# Design review: a minibinder against a DUF7793 protein

The binder covered a largely hydrophobic surface, edged by charged residues, on two helical stretches of a DUF7793 domain-containing protein from Sorangium cellulosum. All structures and binding outcomes described here were computed, not measured.

Target sequence: MNELGDERLRTRTGEFSFDKENRIIRFDLHEGAVQTLADAKENVAGLRRFSKGTPYAFLCDLTRCKATDLDARSYYGADEGRQAYLAMALVGARPIGRMIGNVFLAVYGNRDRPIRLFSDEREATRWLKGFAG

Starting binder, 80 residues: MSRKEIEERTLEEIEEEYLSLAGKGDPEELASEFLKRVKKKKERARKELTAAGDEKALEEFLKKAFAKSVELVEKLKAAA

Predicted structure:
């Protein structure tokens, strides 16, 4: 039985919601957001709280995000952050963000908790459905 | 080999891969090849550090490898 519903959870930099049809948690970054280390800690904690301790397929929409600091990215890549999701799709990264994202995948990539970059949200959703319970 | 030695050796090897590629072709292709080499070096270090059972050392290494690799990819692309 799916316990997540229509509730939303807001952090300083974005908002969590649940796509019931696909069983995907979404995090939509606010327009112009710049993610610091403190923001990354808040968002990882937010994901755990929102998911009620059960990892889901996770879609992070970066279309409106301006930047994410390197130490924030390192925090997201740490073991604590990776355990919060089954797989993560990063959608709509800007060119500089895609370059850093490719480095992130090379260093932090893990077959057990895969991460992929997408320009197309529909492709991301299709890929994530393979991990939805 | 100590955890610090594994880290230092691997970070030095990543820099050596950058030096071997810098200025020798199309920046996008060089960056892609560089990252393939980083992934291989990181996987070896991951296995060595995991075998030592020191999760803290692994996380410290990954953080440093990430920061260094971002810097080096930027340099590879800027050389174009």
């Amino acid at each position: 039985m799916n316990e997540l519903g229509d509730e939303r959870l807001r952090t300083r930099t974005g908002e969590f919601s649940f796509d019931k049809e696909n069983r995907i948690i979404r995090f939509d970054l606010h327009e112009g957001a710049v993610q610091t280390l403190a923001d990354a800690k808040e968002n990882v904690a937010g994901l755990r709280r929102f998911s009620k301790g059960t990892p889901y397929a996770f879609l992070c929409d970066l279309t409106r995000c301006k930047a994410t600091d390197l130490d924030a990215r390192s925090y997201y890549g740490a073991d604590e952050g990776r355990q919060a999701y089954l797989a993560m799709a990063l959608v709509g990264a800007r060119p500089i963000g895609r370059m850093i994202g490719n480095v992130f995948l090379a260093v932090y990539g893990n077959r057990d908790r895969p991460i992929r970059l997408f320009s197309d949200e529909r492709e991301a959703t299709r890929w994530l459905k393979g991990f939805a319970g | 080999m100590s955890r610090k030695e594994i880290e230092e050796r691997t970070l030095e090897e990543i820099e050596e891969e950058y030096l071997s590629l810098a200025g020798k072709g199309d920046p996008e292709e060089l960056a892609s090849e560089f990252l393939k080499r980083v992934k291989k070096k990181k996987e070896r270090a991951r296995k060595e550090l995991t075998a030592a059972g020191d999760e803290k050392a692994l996380e410290e290494f990954l953080k440093k490898a990430f920061a260094k690799s971002v810097e080096l990819v930027e340099k590879l692309k800027a050389a174009a």

Binder helix 2 lay along target Asn102, Val103, Ala106 and Val107, while helix 3 reached from target Ser74 and Tyr108 across to Met99. Each trial was built on, and compared with, the best design so far, called the reference. All substitutions were in the binder.

## Trial 1: Leu35Val/Lys42Val

Leu35Val/Lys42Val, in helix 2, was a better predicted binder and became the reference. Val35 kept target Asn102 but released Val103 and Ala106. Val42 still met target Val107, without lysine's hydrogen bonds to the target backbone. Binder Lys39 now reached target Ala106, and binder Glu43 and Arg46 hydrogen-bonded to target Asn110. Smaller side chains may have let the helix settle differently, though neither substitution could be credited alone.

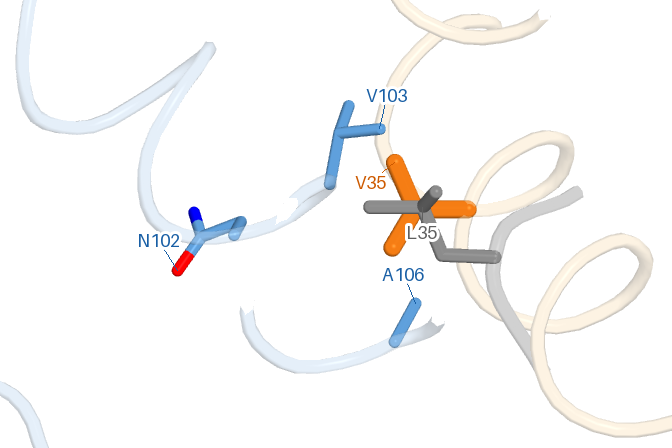
Leu35Val beside target Asn102, Val103 and Ala106, with the old side chain gray, the new one orange and target residues blue. Here and below, any dashes link polar atoms that lie close in one sampled model; the description keeps to bonds found in a majority of the models.

## Trial 2: Lys63Ile/Phe66Leu

Lys63Ile/Phe66Leu, in helix 3, was predicted to impair binding severely. Lys63 had only grazed the target, whereas Phe66 had nestled among target Leu70, Arg73, Ile100, Val103, Phe104, Val107 and Tyr108. The variant could not be placed reliably, so its contacts were unknown.

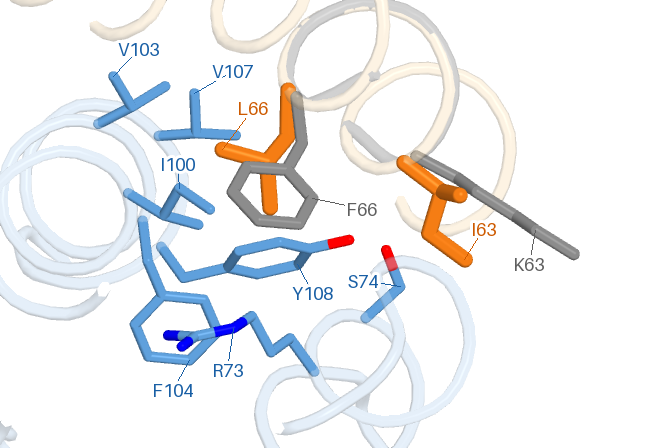
Lys63Ile/Phe66Leu laid onto the reference pose, near target Arg73, Ser74, Phe104 and Tyr108.

## Trial 3: Lys39Gln/Phe66His

The predicted effect of Lys39Gln/Phe66His was negative. Gln39 preserved the contact with target Ala106. His66 hydrogen-bonded to target Ser74 but left Arg73, Ile100 and Val103, and the bonds to target Asn110 disappeared. The smaller, polar ring may have filled the site less well.

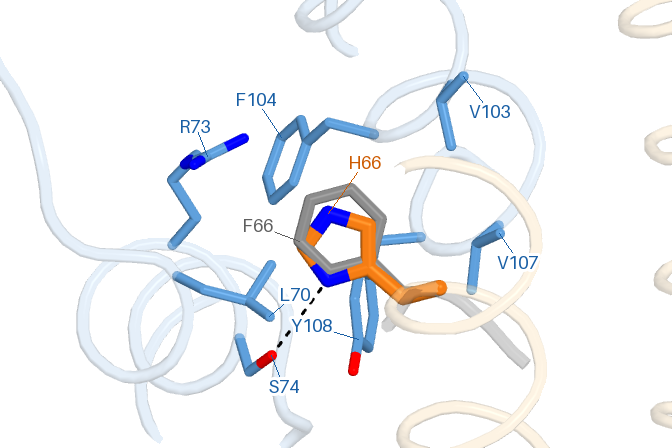
Phe66His among target Leu70, Ser74, Phe104 and Tyr108.

## Trial 4: Lys63Trp/Lys77Gln

Lys63Trp/Lys77Gln, in helix 3, gave a poorer predicted binder. Tryptophan replaced a glancing contact with packing against target Leu70, Asp71 and Ser74, and its backbone hydrogen-bonded to target Tyr108. Gln77 stayed on target Met99. These contacts did not explain the decline.

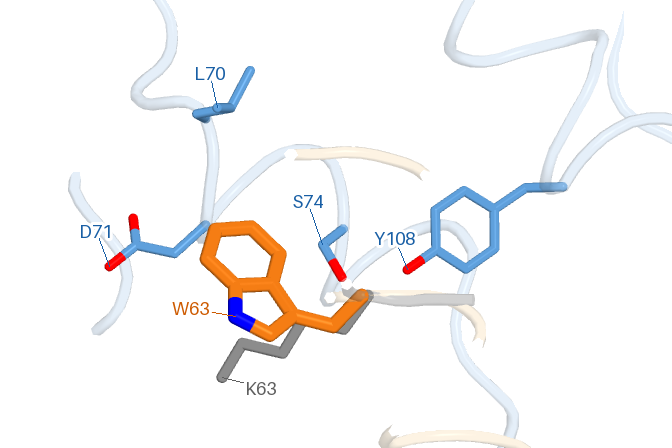
Lys63Trp beside target Leu70, Asp71, Ser74 and Tyr108.

## Trial 5: Leu72Val/Ala78Lys

Leu72Val/Ala78Lys left predicted binding about the same and was not kept. Neither helix 3 position touched the target consistently before or after, although binder Val35 picked up target Val103.

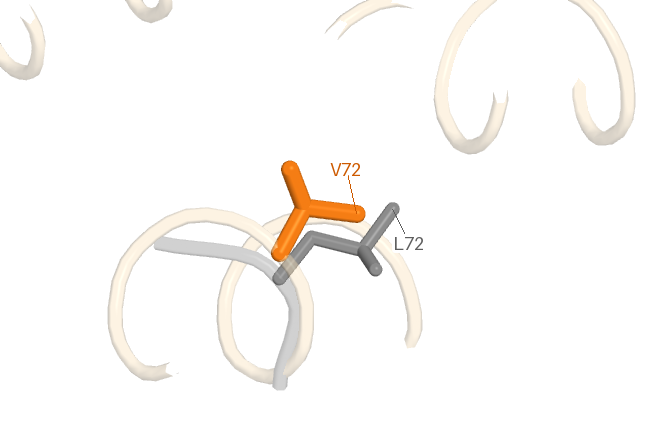
Leu72Val, with no target residue near enough to draw.

## Trial 6: Phe66Asn

Phe66Asn had a strongly negative predicted effect. Of phenylalanine's broad footprint on the target, asparagine retained only Val107 and Tyr108. Binder Glu28 gained a salt bridge to target Arg98, while the bonds to target Asn110 were lost. The short, neutral amide apparently offered little in exchange for the ring.

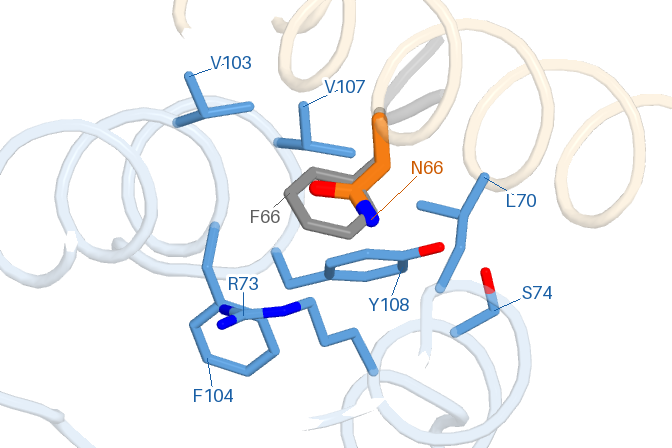
Phe66Asn among target Arg73, Phe104, Val107 and Tyr108.

## Trial 7: Ala22Ile

The predicted effect of Ala22Ile was essentially neutral, and the reference stood. This loop position made no lasting target contact with either side chain.

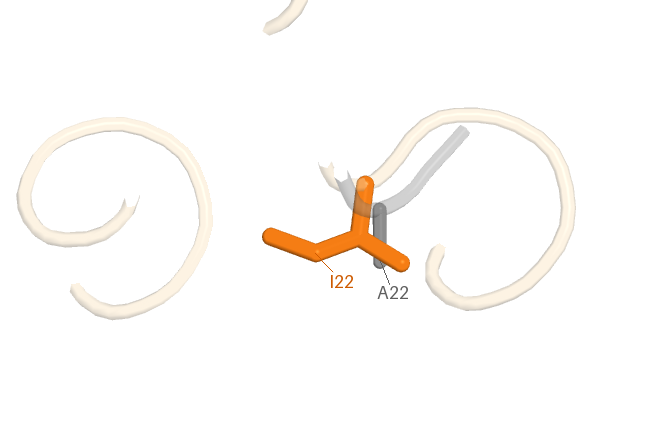
Ala22Ile, with no target residue within drawing range.

## Trial 8: Lys63Leu

Lys63Leu was a much poorer predicted binder. Lysine had merely brushed target Ser74 and Tyr108, yet the variant had no dependable placement, a result those light contacts did not explain. It suggested that Phe66Leu need not have caused the decline in trial 2.

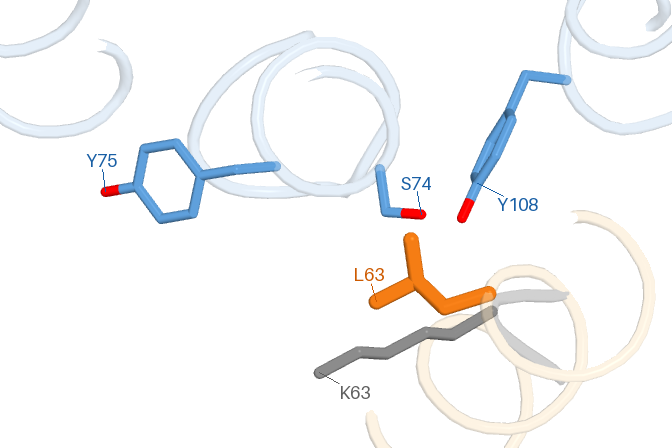
Lys63Leu laid onto the reference pose, near target Ser74, Tyr75 and Tyr108.

## Trial 9: Lys39Ile

Lys39Ile was predicted to impair binding greatly. The binder shifted, taking position 39 from target Ala106 to Leu70, Ile100 and Phe104 and breaking the bonds to target Asn110. Isoleucine may have drawn helix 2 toward the hydrophobic patch that helix 3 had occupied.

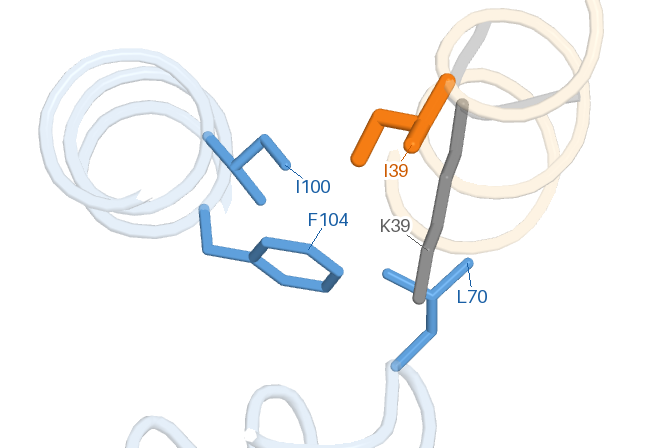
Lys39Ile near target Leu70, Ile100 and Phe104, with the old binder laid onto the new pose.

## Trial 10: Lys77Phe

Lys77Phe produced a far poorer predicted binder. The ring kept target Met99 and added Ile96, but binder Glu43 and Arg46 lost target Asn110. Extra bulk at one end of the interface may have disturbed the other.

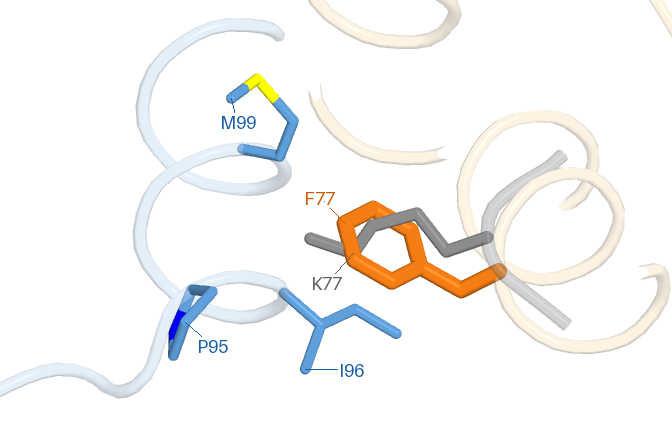
Lys77Phe near target Pro95, Ile96 and Met99, with the old binder laid onto the new pose.

## Trial 11: Ala65Ile/Phe66Asn

For Ala65Ile/Phe66Asn, the predicted effect was strongly negative. Ile65, like alanine, only skimmed target Val107. Asn66 again held just target Val107 and Tyr108, and binder Val70 lost target Leu70. A larger neighbor did not make up for the missing ring.

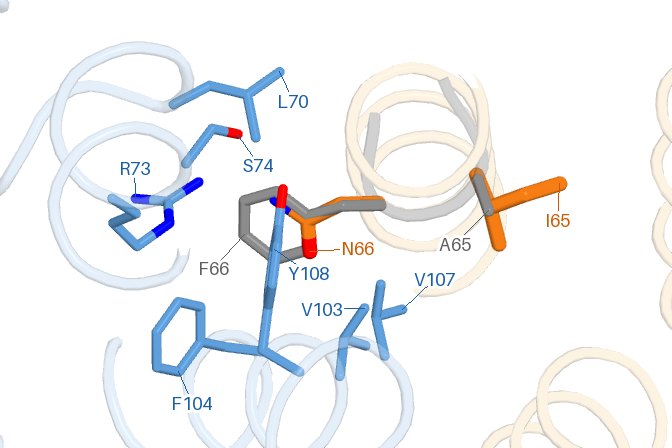
Ala65Ile/Phe66Asn beside target Leu70, Val107 and Tyr108.

## Trial 12: Phe66Glu

Phe66Glu was predicted to improve binding and joined Val35 and Val42 in the reference. Glutamate gave up target Leu70, Ile100, Val103 and Phe104, but still lay against Arg73, Val107 and Tyr108 and formed a salt bridge with Arg73. Binder Glu28 gained target Arg98 and Met99, binder Val35 gained target Val103, and the bonds to target Asn110 went. Those secondary changes had also accompanied Phe66Asn, so the charge pair with Arg73 was the likelier source of the gain.

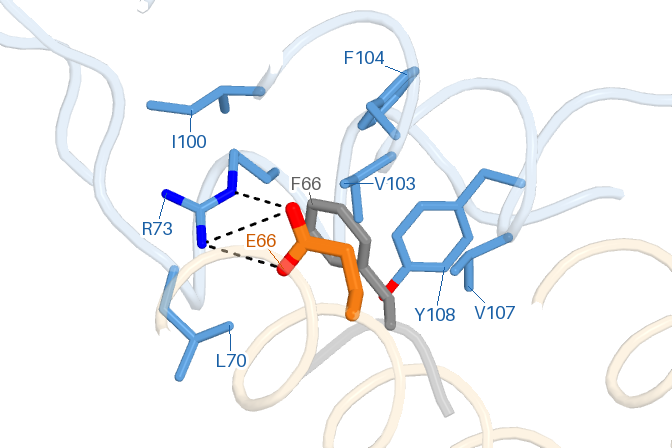
Phe66Glu among target Arg73, Phe104, Val107 and Tyr108.

## Trial 13: Val35Leu/Glu55Lys

Val35Leu/Glu55Lys was a much poorer predicted binder than the new reference. The pose shifted, moving position 35 from target Asn102 and Val103 to Met99 and Ile100, and binder Glu28 lost its salt bridge. Position 55 in helix 3, previously without a stable contact, just grazed target Asp79.

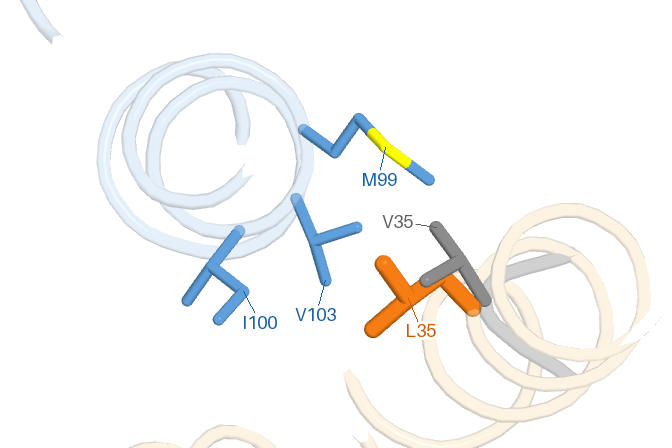
Val35Leu near target Met99, Ile100 and Val103, with the old binder laid onto the new pose.

## Trial 14: Val35Leu/Glu66Ala

Val35Leu/Glu66Ala was predicted to impair binding sharply. Leu35 again moved to target Met99 and Ile100. Ala66 touched only target Phe104 and could not pair with Arg73, while binder Lys63 lost the salt bridge it had made to target Asp71 in the reference. Either substitution could have contributed.

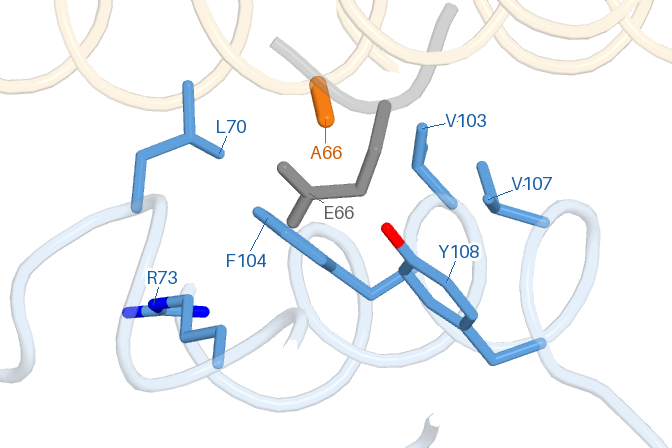
Glu66Ala among target Arg73, Phe104, Val107 and Tyr108.

## Trial 15: Lys39Val/Ser69Met

Lys39Val/Ser69Met had a large negative predicted effect. The binder adopted a different pose, with Val39 on target Ile100 instead of Ala106. In helix 3, Met69 added target Met99 to serine's contact with Val103. The move echoed Lys39Ile, although methionine's share could not be separated.

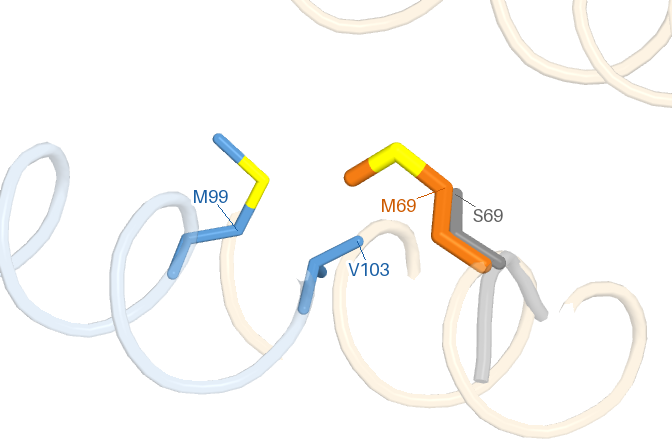
Ser69Met near target Met99 and Val103, with the old binder laid onto the new pose.

## Trial 16: Val73Tyr

With Val73Tyr in helix 3, the design was a far poorer predicted binder. Tyrosine met target Met99 and Val103 as valine had, but binder Glu28 lost target Arg98 and Met99, and binder Val35 lost target Val103. The large ring may have crowded helix 2 away.

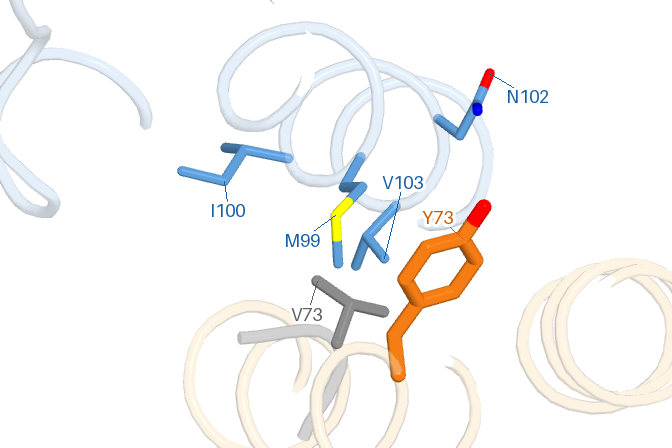
Val73Tyr beside target Met99, Ile100, Asn102 and Val103.

## Trial 17: Val35Leu

Val35Leu alone was predicted to impair binding severely. Leucine kept target Asn102 and Val103 and added Ala106, while target Leu70 passed from binder Lys63 to Glu66. These modest changes did not explain so large a loss. The result did isolate a preference for valine in this background, suggesting that leucine contributed to the declines in trials 13 and 14.

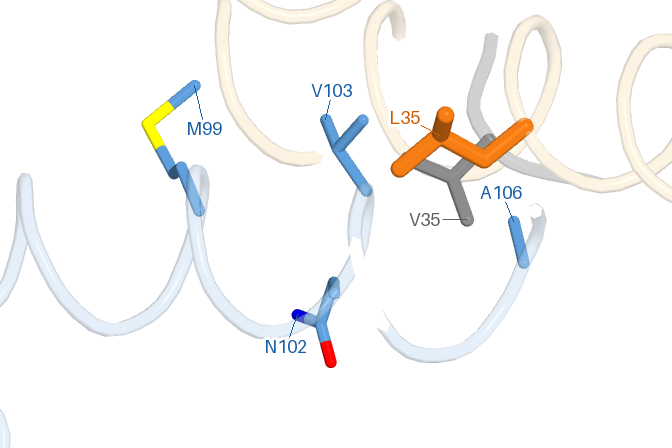
Val35Leu beside target Asn102, Val103 and Ala106.

## The final design and what the target favored

The best design was Leu35Val/Lys42Val/Phe66Glu, from trial 12, a far better predicted binder than the start.

Final sequence: MSRKEIEERTLEEIEEEYLSLAGKGDPEELASEFVKRVKKKVERARKELTAAGDEKALEEFLKKAEAKSVELVEKLKAAA

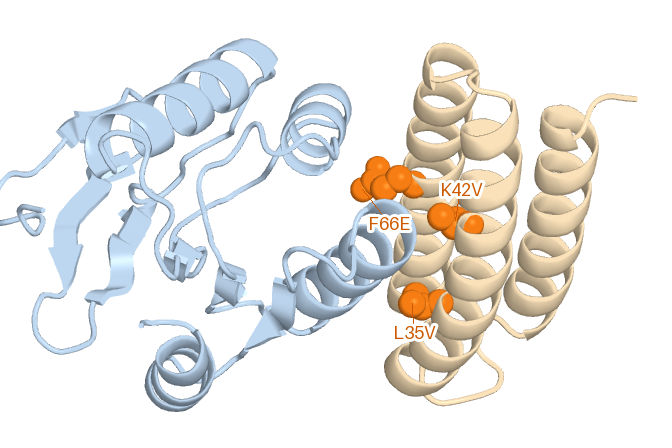
The final complex, with the target pale blue, the binder pale orange and the side chains of Leu35Val/Lys42Val/Phe66Glu as orange spheres.

The predictions favored compact side chains over the target's hydrophobic ridge of Met99, Ile100, Val103 and Val107, covered by binder Val35, Val42, Leu62, Ser69, Val70 and Val73. Around it they favored complementary charges: binder Glu66 with target Arg73, binder Glu28 with target Arg98, and binder Lys63 with target Asp71. Glu66 had the most direct support, whereas Glu28 was never varied and Val42 was never tested alone.

Lysine was preferred at binder positions 39, 63 and 77, where single hydrophobic replacements sharply impaired predicted binding. The predictions also disfavored leucine at 35, tyrosine at 73 and a short, neutral amide at 66. Overall, they favored a close fit with matched charges over added hydrophobic bulk.